Researcher: The target is a DUF86 domain-containing protein from Actinomycetes, and the site is a mostly helical surface with some loop residues. The starting design is a 94-residue minibinder.

Target: MRTDAELAREALAHLDILRAHLDRGDYSDVLISDAVNMRLAAAIEVIERTSDDFRERAFGDRWKDIWSTRNRIAHGYAAVDGTILRATIENDLPAFESALRILLT

Starting design: MKLREFLREFREIMREYRREYYRIEDGDGEYEGADDETKDRALSAADRAAFAEVKALLKEYDLDPEILAYLKALTPKLGMPFGAVVAAVLEEVE

Folding the sequences together gives this model.
């Protein structure tokens, strides 16, 4: 059984790999964008396995919206538009990551 | 026209978008029992409607550079998934 902290660290590991992909290419490369989308969805899926209390402390009311993002990625919508993917990575991902790191400290 | 007036109208657009989005995803009202394909089409239509409304609002304010800059800074605070639609509008009008 994995603790909330172990799961949060696993999610952060996916984000580390996501960033490694971005070091190799950019959002316009479909191979890079697919790999980035896969890693973002995986990170969110790992966090879905944490306790309700953990998600409330990390994200509050925004967890439903974050989970919905994973659902949209799974259906291919985020991968269709590199602008949306770039916006998600540049504008939204830092807050997601920071919330996890704060609770691990 | 002022930034405060723009933001009031913008927030109304985003509130209605979020309401419709979850009505579809959660299967409320006319979407009760809808299959995934039907919901996906409706969600795509809701995204496009919000995109068009935000773009039209920005044009109503003459693509004011101060408004564009403020909205760009606000976009990360909107969060997933709604901020992405706004970011896409901003990229198109730049």
């Amino acid at each position: 059984m994995r603790t909330d902290a172990e799961l949060a660290r696993e999610a952060l590991a996916h984000l580390d790999i996501l960033r490694a992909h971005l070091d190799r290419g950019d959002y316009s490369d479909v191979l890079i964008s697919d790999a980035v989308n896969m890693r973002l969805a995986a990170a969110i899926e790992v966090i879905e396995r944490t306790s309700d209390d953990f998600r409330e402390r990390a994200f509050g009311d925004r967890w439903k919206d974050i989970w919905s993002t994973r659902n949209r990625i799974a259906h291919g919508y985020a991968a269709v538009d590199g602008t949306i993917l770039r916006a998600t990575i540049e504008n939204d991902l830092p807050a997601f990551e920071s919330a996890l790191r704060i609770l691990l400290t | 026209m002022k930034l405060r007036e723009f933001l009031r109208e913008f927030r109304e657009i985003m509130r209605e978008y979020r309401r419709e989005y979850y009505r579809i995803e959660d299967g409320d009202g006319e979407y009760e029992g809808a299959d995934d394909e039907t919901k996906d089409r409706a969600l795509s239509a809701a995204d496009r409607a919000a995109f068009a409304e935000v773009k039209a609002l920005l044009k109503e304010y003459d693509l004011d550079p101060e408004i564009l800059a403020y909205l760009k800074a606000l976009t990360p605070k909107l969060g997933m998934p709604f901020g992405a639609v706004v970011a896409a509008v901003l990229e198109e009008v730049e």

Modeller: Every structure and binding effect discussed here is predicted, not measured.

Researcher: What does A88Q do in the binder's helix 4?

Modeller: The starting design has no reliable placement on the target, so A88 has no assignable partners. The mutation is expected to hurt. This candidate is also unplaced, leaving the cause unclear.

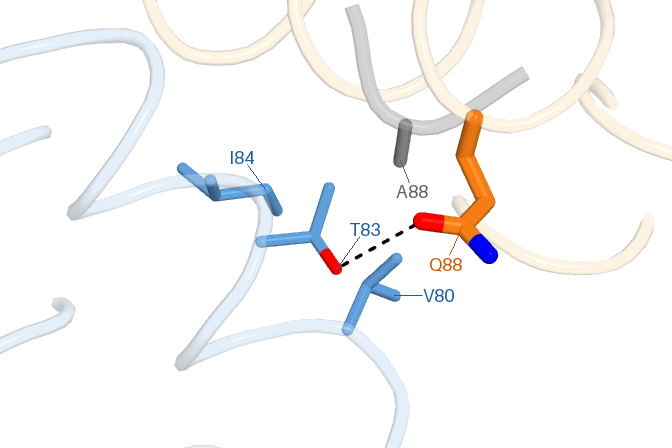
A88Q near target V80, T83 and I84, with the old side chain gray, the new one orange and target residues blue. These views use one predicted model apiece and draw its polar contacts as dashes; the text counts only contacts that most of the models share.

Researcher: And P76R, in helix 3?

Modeller: The proline's partners are equally uncertain. This candidate is predicted to bind worse than the start, with no dependable contacts to explain why.

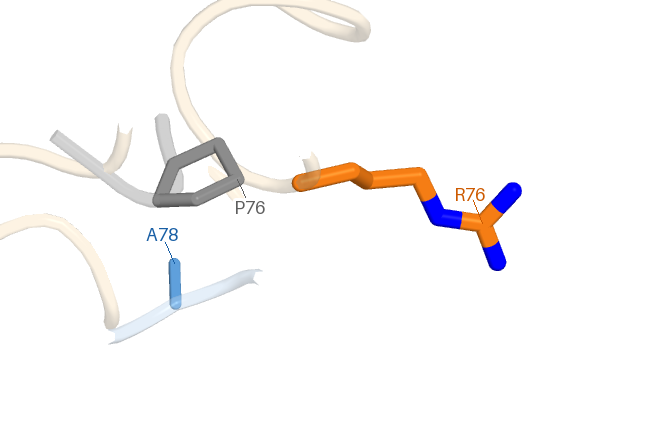
P76R near target A78, with the old binder laid onto the new pose.

Researcher: What about L43E, L78D and A88E, in helices 2, 3 and 4?

Modeller: None of the original residues has defined contacts. Together the mutations are expected to hurt. The pose stays unresolved, and no single acid can be blamed.

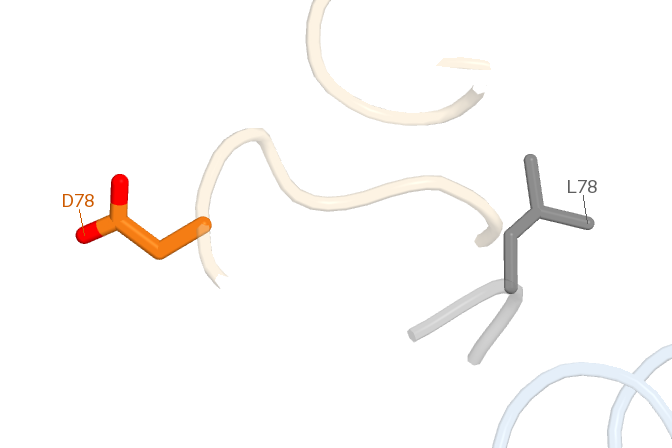
L78D, with the old binder laid onto the new pose and no target residue close enough to draw.

Researcher: How does E25L fare in helix 1?

Modeller: The glutamate has no settled partners. With leucine, binding is predicted to be far better, and this becomes the current lead. A definite pose emerges, with the leucine against target S68, R72 and Y77. A nonpolar side chain probably covers that surface without the cost of burying a charge.

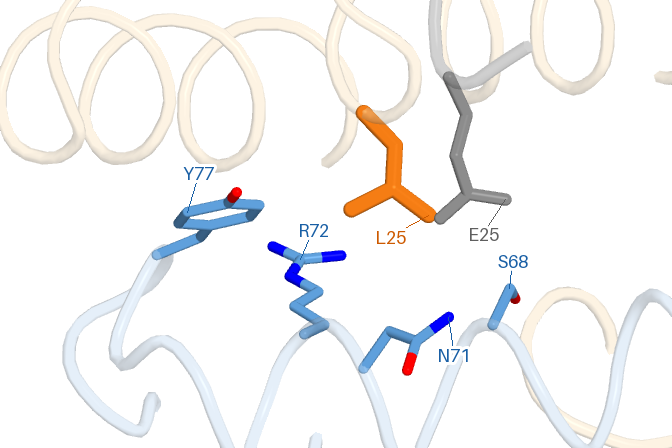
E25L beside target S68, N71, R72 and Y77.

Researcher: Suppose the current lead takes M80F, in the loop before helix 4.

Modeller: The methionine nestles against target L40, I66, T69 and D92. Replacing it is expected to hurt. Phenylalanine meets target D65, I66, T88 and D92, with a backbone hydrogen bond to R62. The pose shifts, and binder D26 gains a salt bridge to target K64, but binder R18 and Y21 lose their bonds to target D65 and S68, respectively. Those losses may outweigh the gains.

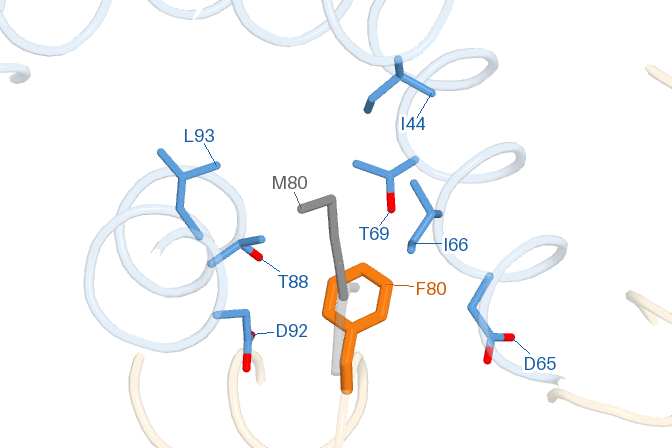
M80F among target D65, I66, T69, T88 and D92.

Researcher: And M80F with L25Q and R48Q?

Modeller: Binder L25 and M80 pack as described, while R48 in helix 2 has no steady partner. The candidate is predicted to bind far worse. It has no reliable pose, plausibly because position 25 is polar again, though the effects are not separated.

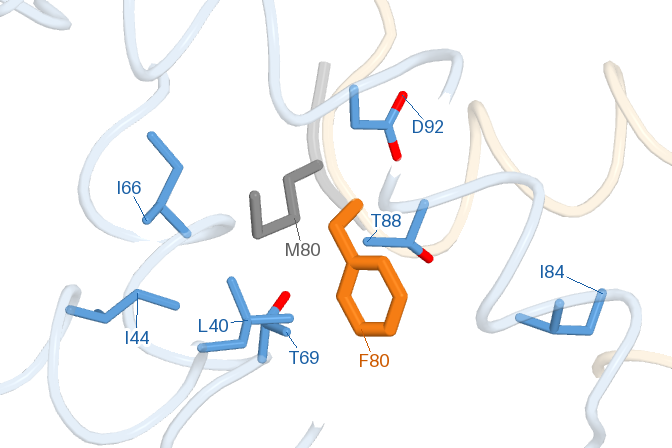
M80F laid onto the earlier pose, near target L40, I66, T69 and D92.

Researcher: What about M80F with D40T and E91R?

Modeller: Besides the methionine's contacts, binder D40 in helix 2 rests on target Y77, and binder E91 in helix 4 grazes target R86. The combination is expected to help, so all three enter the current lead. Threonine touches target N71, R72, H75 and Y77, arginine forms a salt bridge with target E90, and phenylalanine has the same partners as when introduced alone. The pose shifts, bringing binder L25 against target K64 and D65. Since M80F alone is unfavorable, the benefit probably depends on its companions.

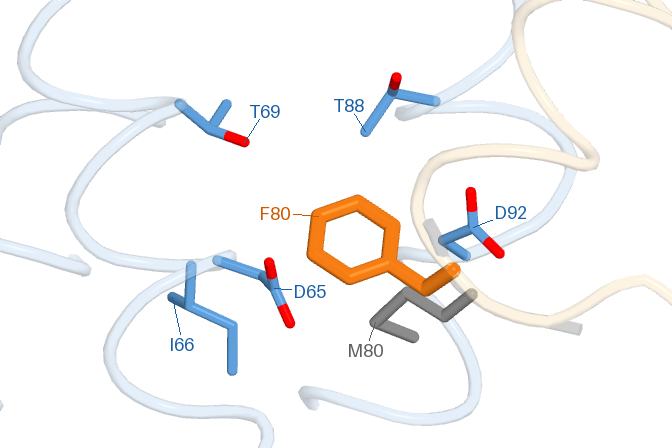
M80F near target D65, I66, T88 and D92, with the old binder laid onto the new pose.

Researcher: How do Y21K, S44W and R91Q compare?

Modeller: The tyrosine in helix 1 hydrogen-bonds to target D65 and S68, the serine in helix 2 touches target Y77 and bonds to D81, and the arginine pairs with target E90. Predicted binding is far worse. The pose becomes uncertain; tryptophan may crowd the target loop, but any of the three could contribute.

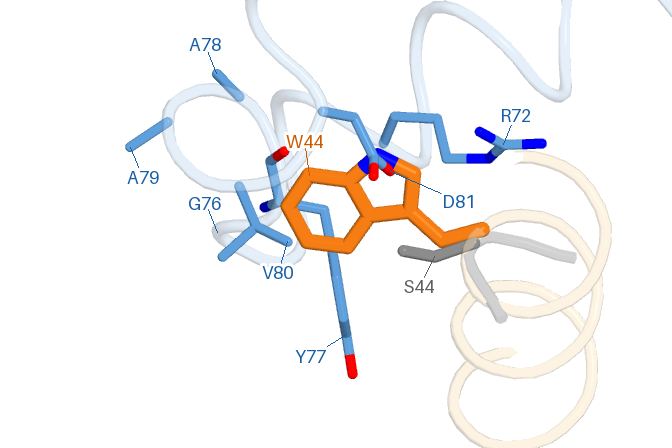
S44W laid onto the earlier pose, near target R72, Y77 and D81.

Researcher: And R91E alone?

Modeller: The arginine lies against target R86, despite their like charges, while bridging to E90. Reverting is expected to hurt. Glutamate puts a negative charge near target E90, suggesting that the salt bridge is worth the arginine's awkward neighbor.

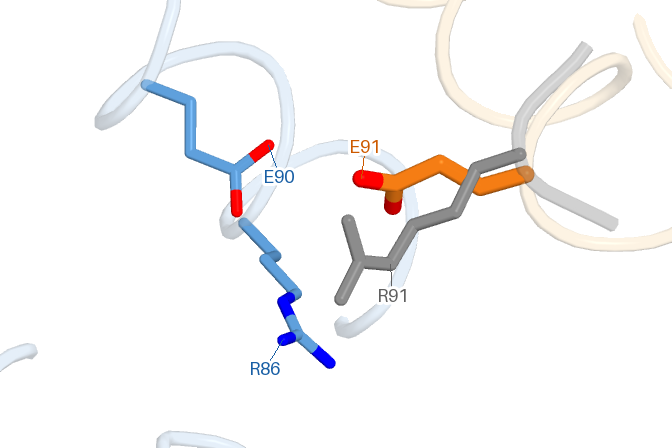
R91E beside target R86 and E90.

Researcher: What does D36Q do in helix 2?

Modeller: The aspartate only brushes target N71 and H75. This candidate is predicted to bind far worse and loses its defined placement. Such faint contacts do not explain the result.

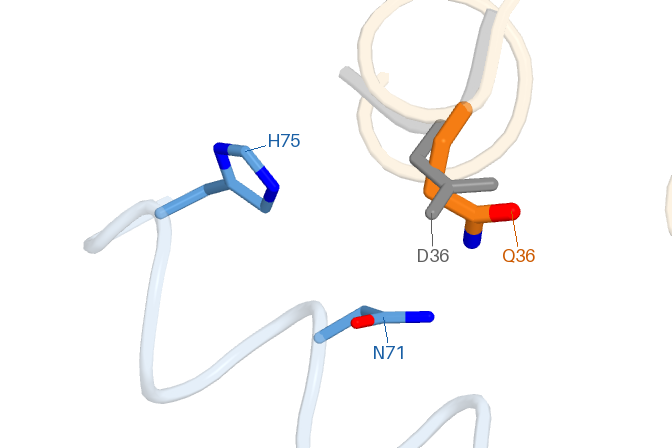
D36Q beside target N71 and H75.

Researcher: Consider Y21R, D26F and A84F.

Modeller: The tyrosine bonds to target D65 and S68, the aspartate in helix 1 pairs with target K64, and the alanine in helix 4 fits against target A87 and T88. The set is expected to hurt greatly. No trustworthy pose remains, perhaps through a lost salt bridge or crowding at binder position 84.

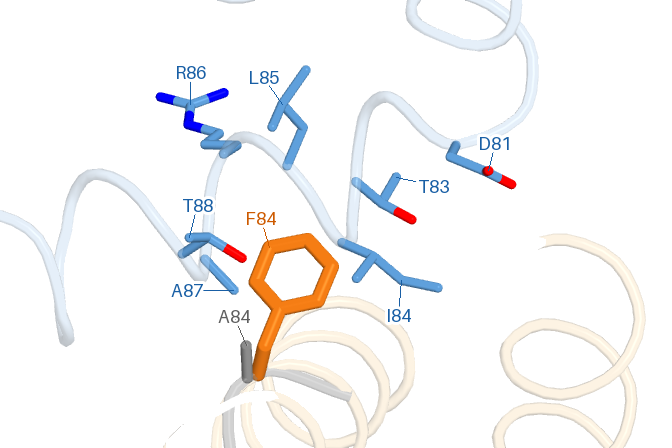
A84F laid onto the earlier pose, near target I84, A87 and T88.

Researcher: What about L43Y?

Modeller: This helix 2 leucine skims target S68 and R72. With tyrosine, the design is predicted to bind far worse, and its placement is unresolved. The larger ring may not fit, but the contacts offer little explanation.

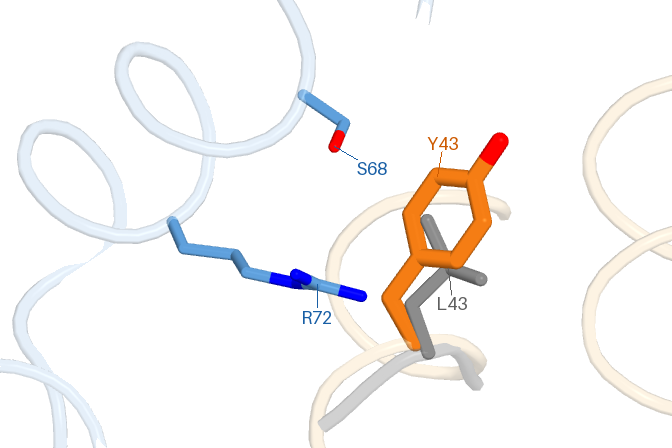
L43Y beside target S68 and R72.

Researcher: And D26P?

Modeller: The aspartate supplies the salt bridge to target K64. Proline is expected to hurt severely. No clear pose survives; proline removes the charge and lacks a backbone amide hydrogen, so it may also disturb helix 1.

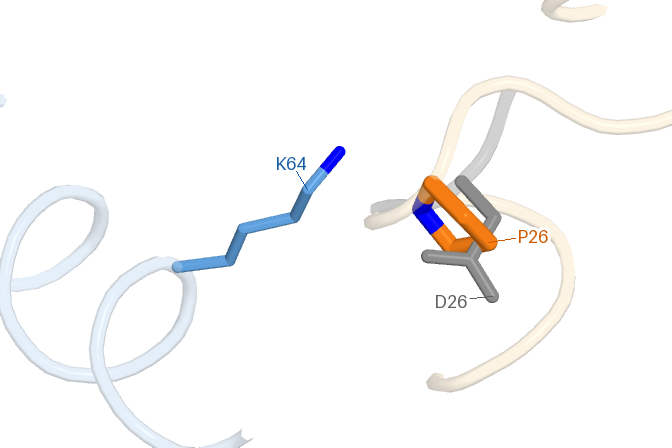
D26P beside target K64.

Researcher: How about R41T, L43A and R91A?

Modeller: Binder R41 in helix 2 leans on target Y77, the leucine lightly touches target S68 and R72, and binder R91 pairs with target E90. Far worse binding is predicted, without a dependable pose. Shortening all three probably removes support in several places.

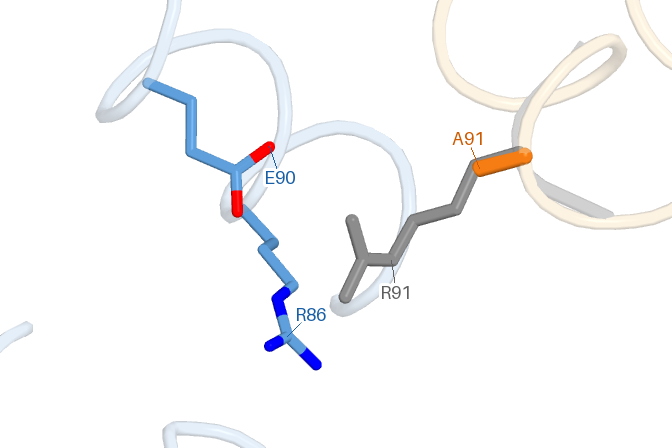
R91A laid onto the earlier pose, near target R86 and E90.

Researcher: What happens with F80H?

Modeller: The phenylalanine sits among target D65, I66, T88 and D92. Histidine is expected to hurt substantially. It hydrogen-bonds to target T69 and D92 but gives up I66, T88 and the backbone bond to R62. The new polar bonds apparently cannot replace nonpolar packing.

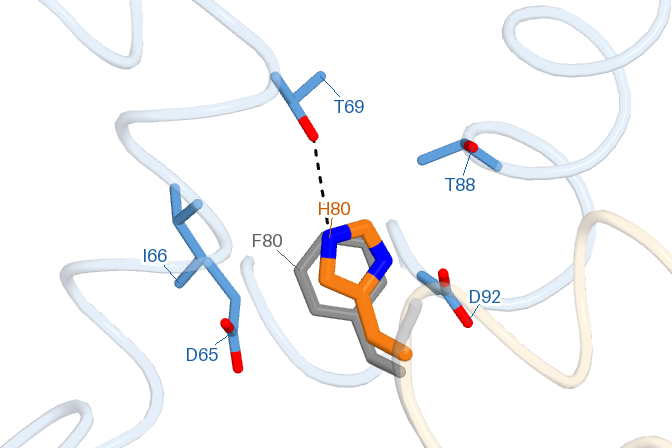
F80H among target D65, I66, T69, T88 and D92.

Researcher: And Y21R by itself?

Modeller: The tyrosine hydrogen-bonds to target D65 and S68. The arginine version is predicted to bind better and becomes the current lead. It forms a salt bridge with target D65, which likely outweighs repulsion from nearby target R72. This points to D26F, A84F or both as the trouble in the earlier combination.

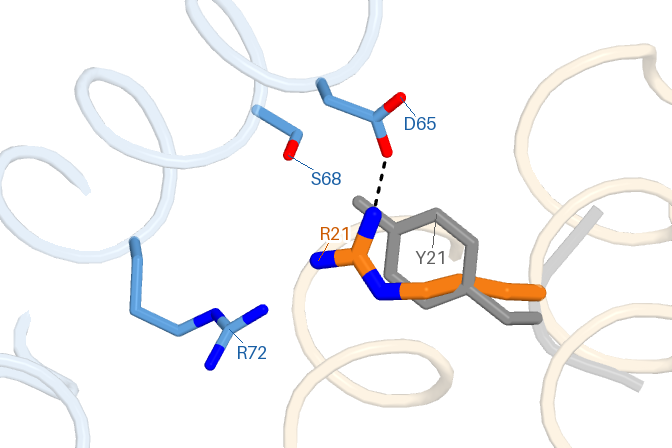
Y21R beside target D65, S68 and R72.

Researcher: What does A87T do in helix 4?

Modeller: The binder's alanine makes glancing contact with target A87 and N91. Predicted binding is essentially unchanged, so the current lead keeps alanine. Threonine packs against both, and it and the backbone of binder G83 hydrogen-bond to target N91. Those bonds may merely replace bonds to water.

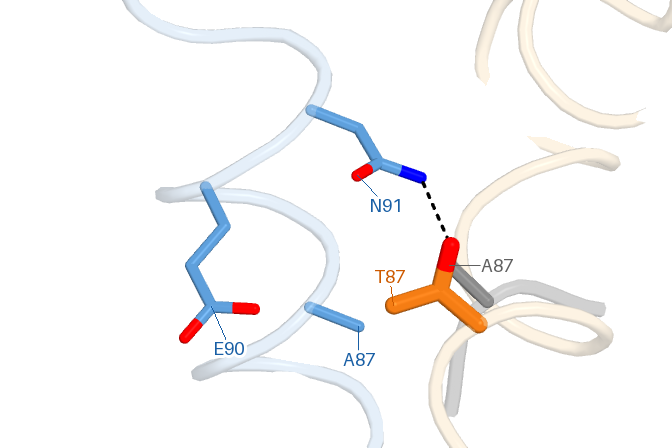
Binder A87T beside target A87, E90 and N91.

Researcher: How do Y22W, E37S and T40N fare?

Modeller: The tyrosine in helix 1 bonds to target D65. In helix 2, the glutamate touches target H75, and the threonine touches target R72, H75 and Y77. This candidate is predicted to bind far worse. Tryptophan keeps the bond, but serine has no steady partner, asparagine retains only target R72, and binder S44 loses its contacts. A loosened helix 2 is the likely cause, though no mutation is isolated.

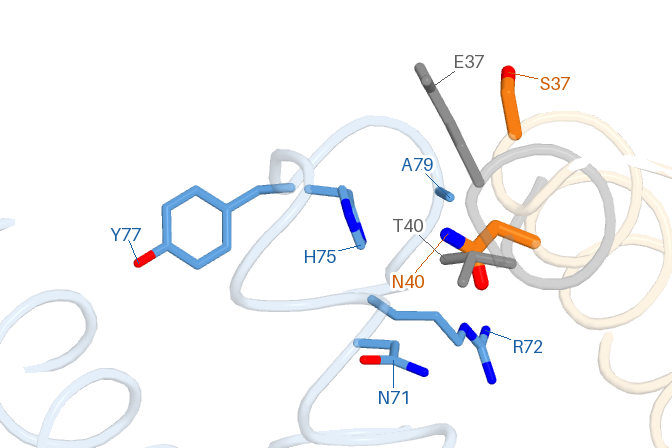
T40N and E37S near target N71, R72, H75 and Y77.

Researcher: What about L25E, L43E and F80D?

Modeller: Binder L25 lies against target K64 and D65, binder L43 grazes target S68 and R72, and the phenylalanine packs around target I66 and T88. These mutations are expected to hurt badly. The pose is no longer reliable, plausibly because acids replace nonpolar packing near the target's acidic D65 and D92.

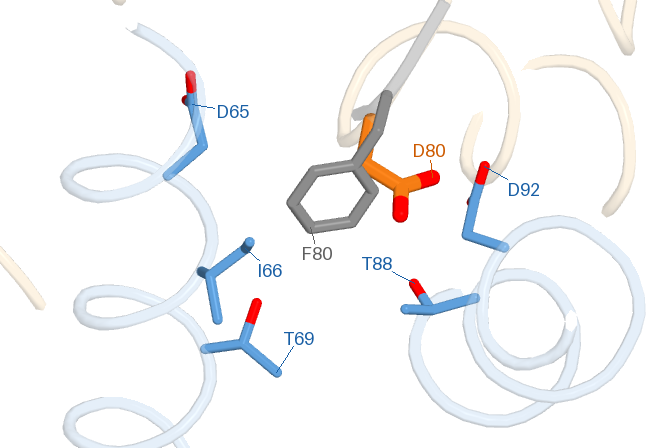
F80D laid onto the earlier pose, near target D65, I66, T88 and D92.

Researcher: Which design is best overall?

Modeller: The one carrying Y21R, E25L, D40T, M80F and E91R. It has a confidently modelled interface and is predicted to bind far better than the start.

Final design: MKLREFLREFREIMREYRRERYRILDGDGEYEGADDETKTRALSAADRAAFAEVKALLKEYDLDPEILAYLKALTPKLGFPFGAVVAAVLREVE

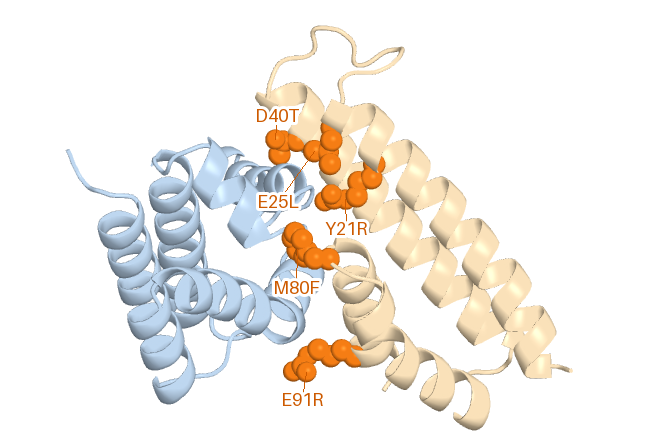
The final complex, with the target pale blue, the binder pale orange and side chains that differ from the start as orange spheres.

Researcher: What does this target want from a binder?

Modeller: The predictions favor nonpolar packing flanked by matched charges. On binder helix 1, that means leucine at 25, arginine at 21 facing target D65, and aspartate at 26 facing target K64. On helix 2, they favor compact T40 and S44 against target R72 and Y77, although neither is varied alone. Binder D47 and R48 add salt bridges to target R72 and D81, respectively.

Binder position 80 suits a hydrophobic side chain, with no evidence that phenylalanine beats methionine. On helix 4, small A84 and A88 lie against a target helix, and arginine at 91 complements target E90.

The predictions disfavor polar residues at binder positions 25 and 80, glutamate at 91, proline at 26 and, less certainly, bulky rings at 44 and 84. They also favor keeping binder D36 and L43, even though both make little contact with the target.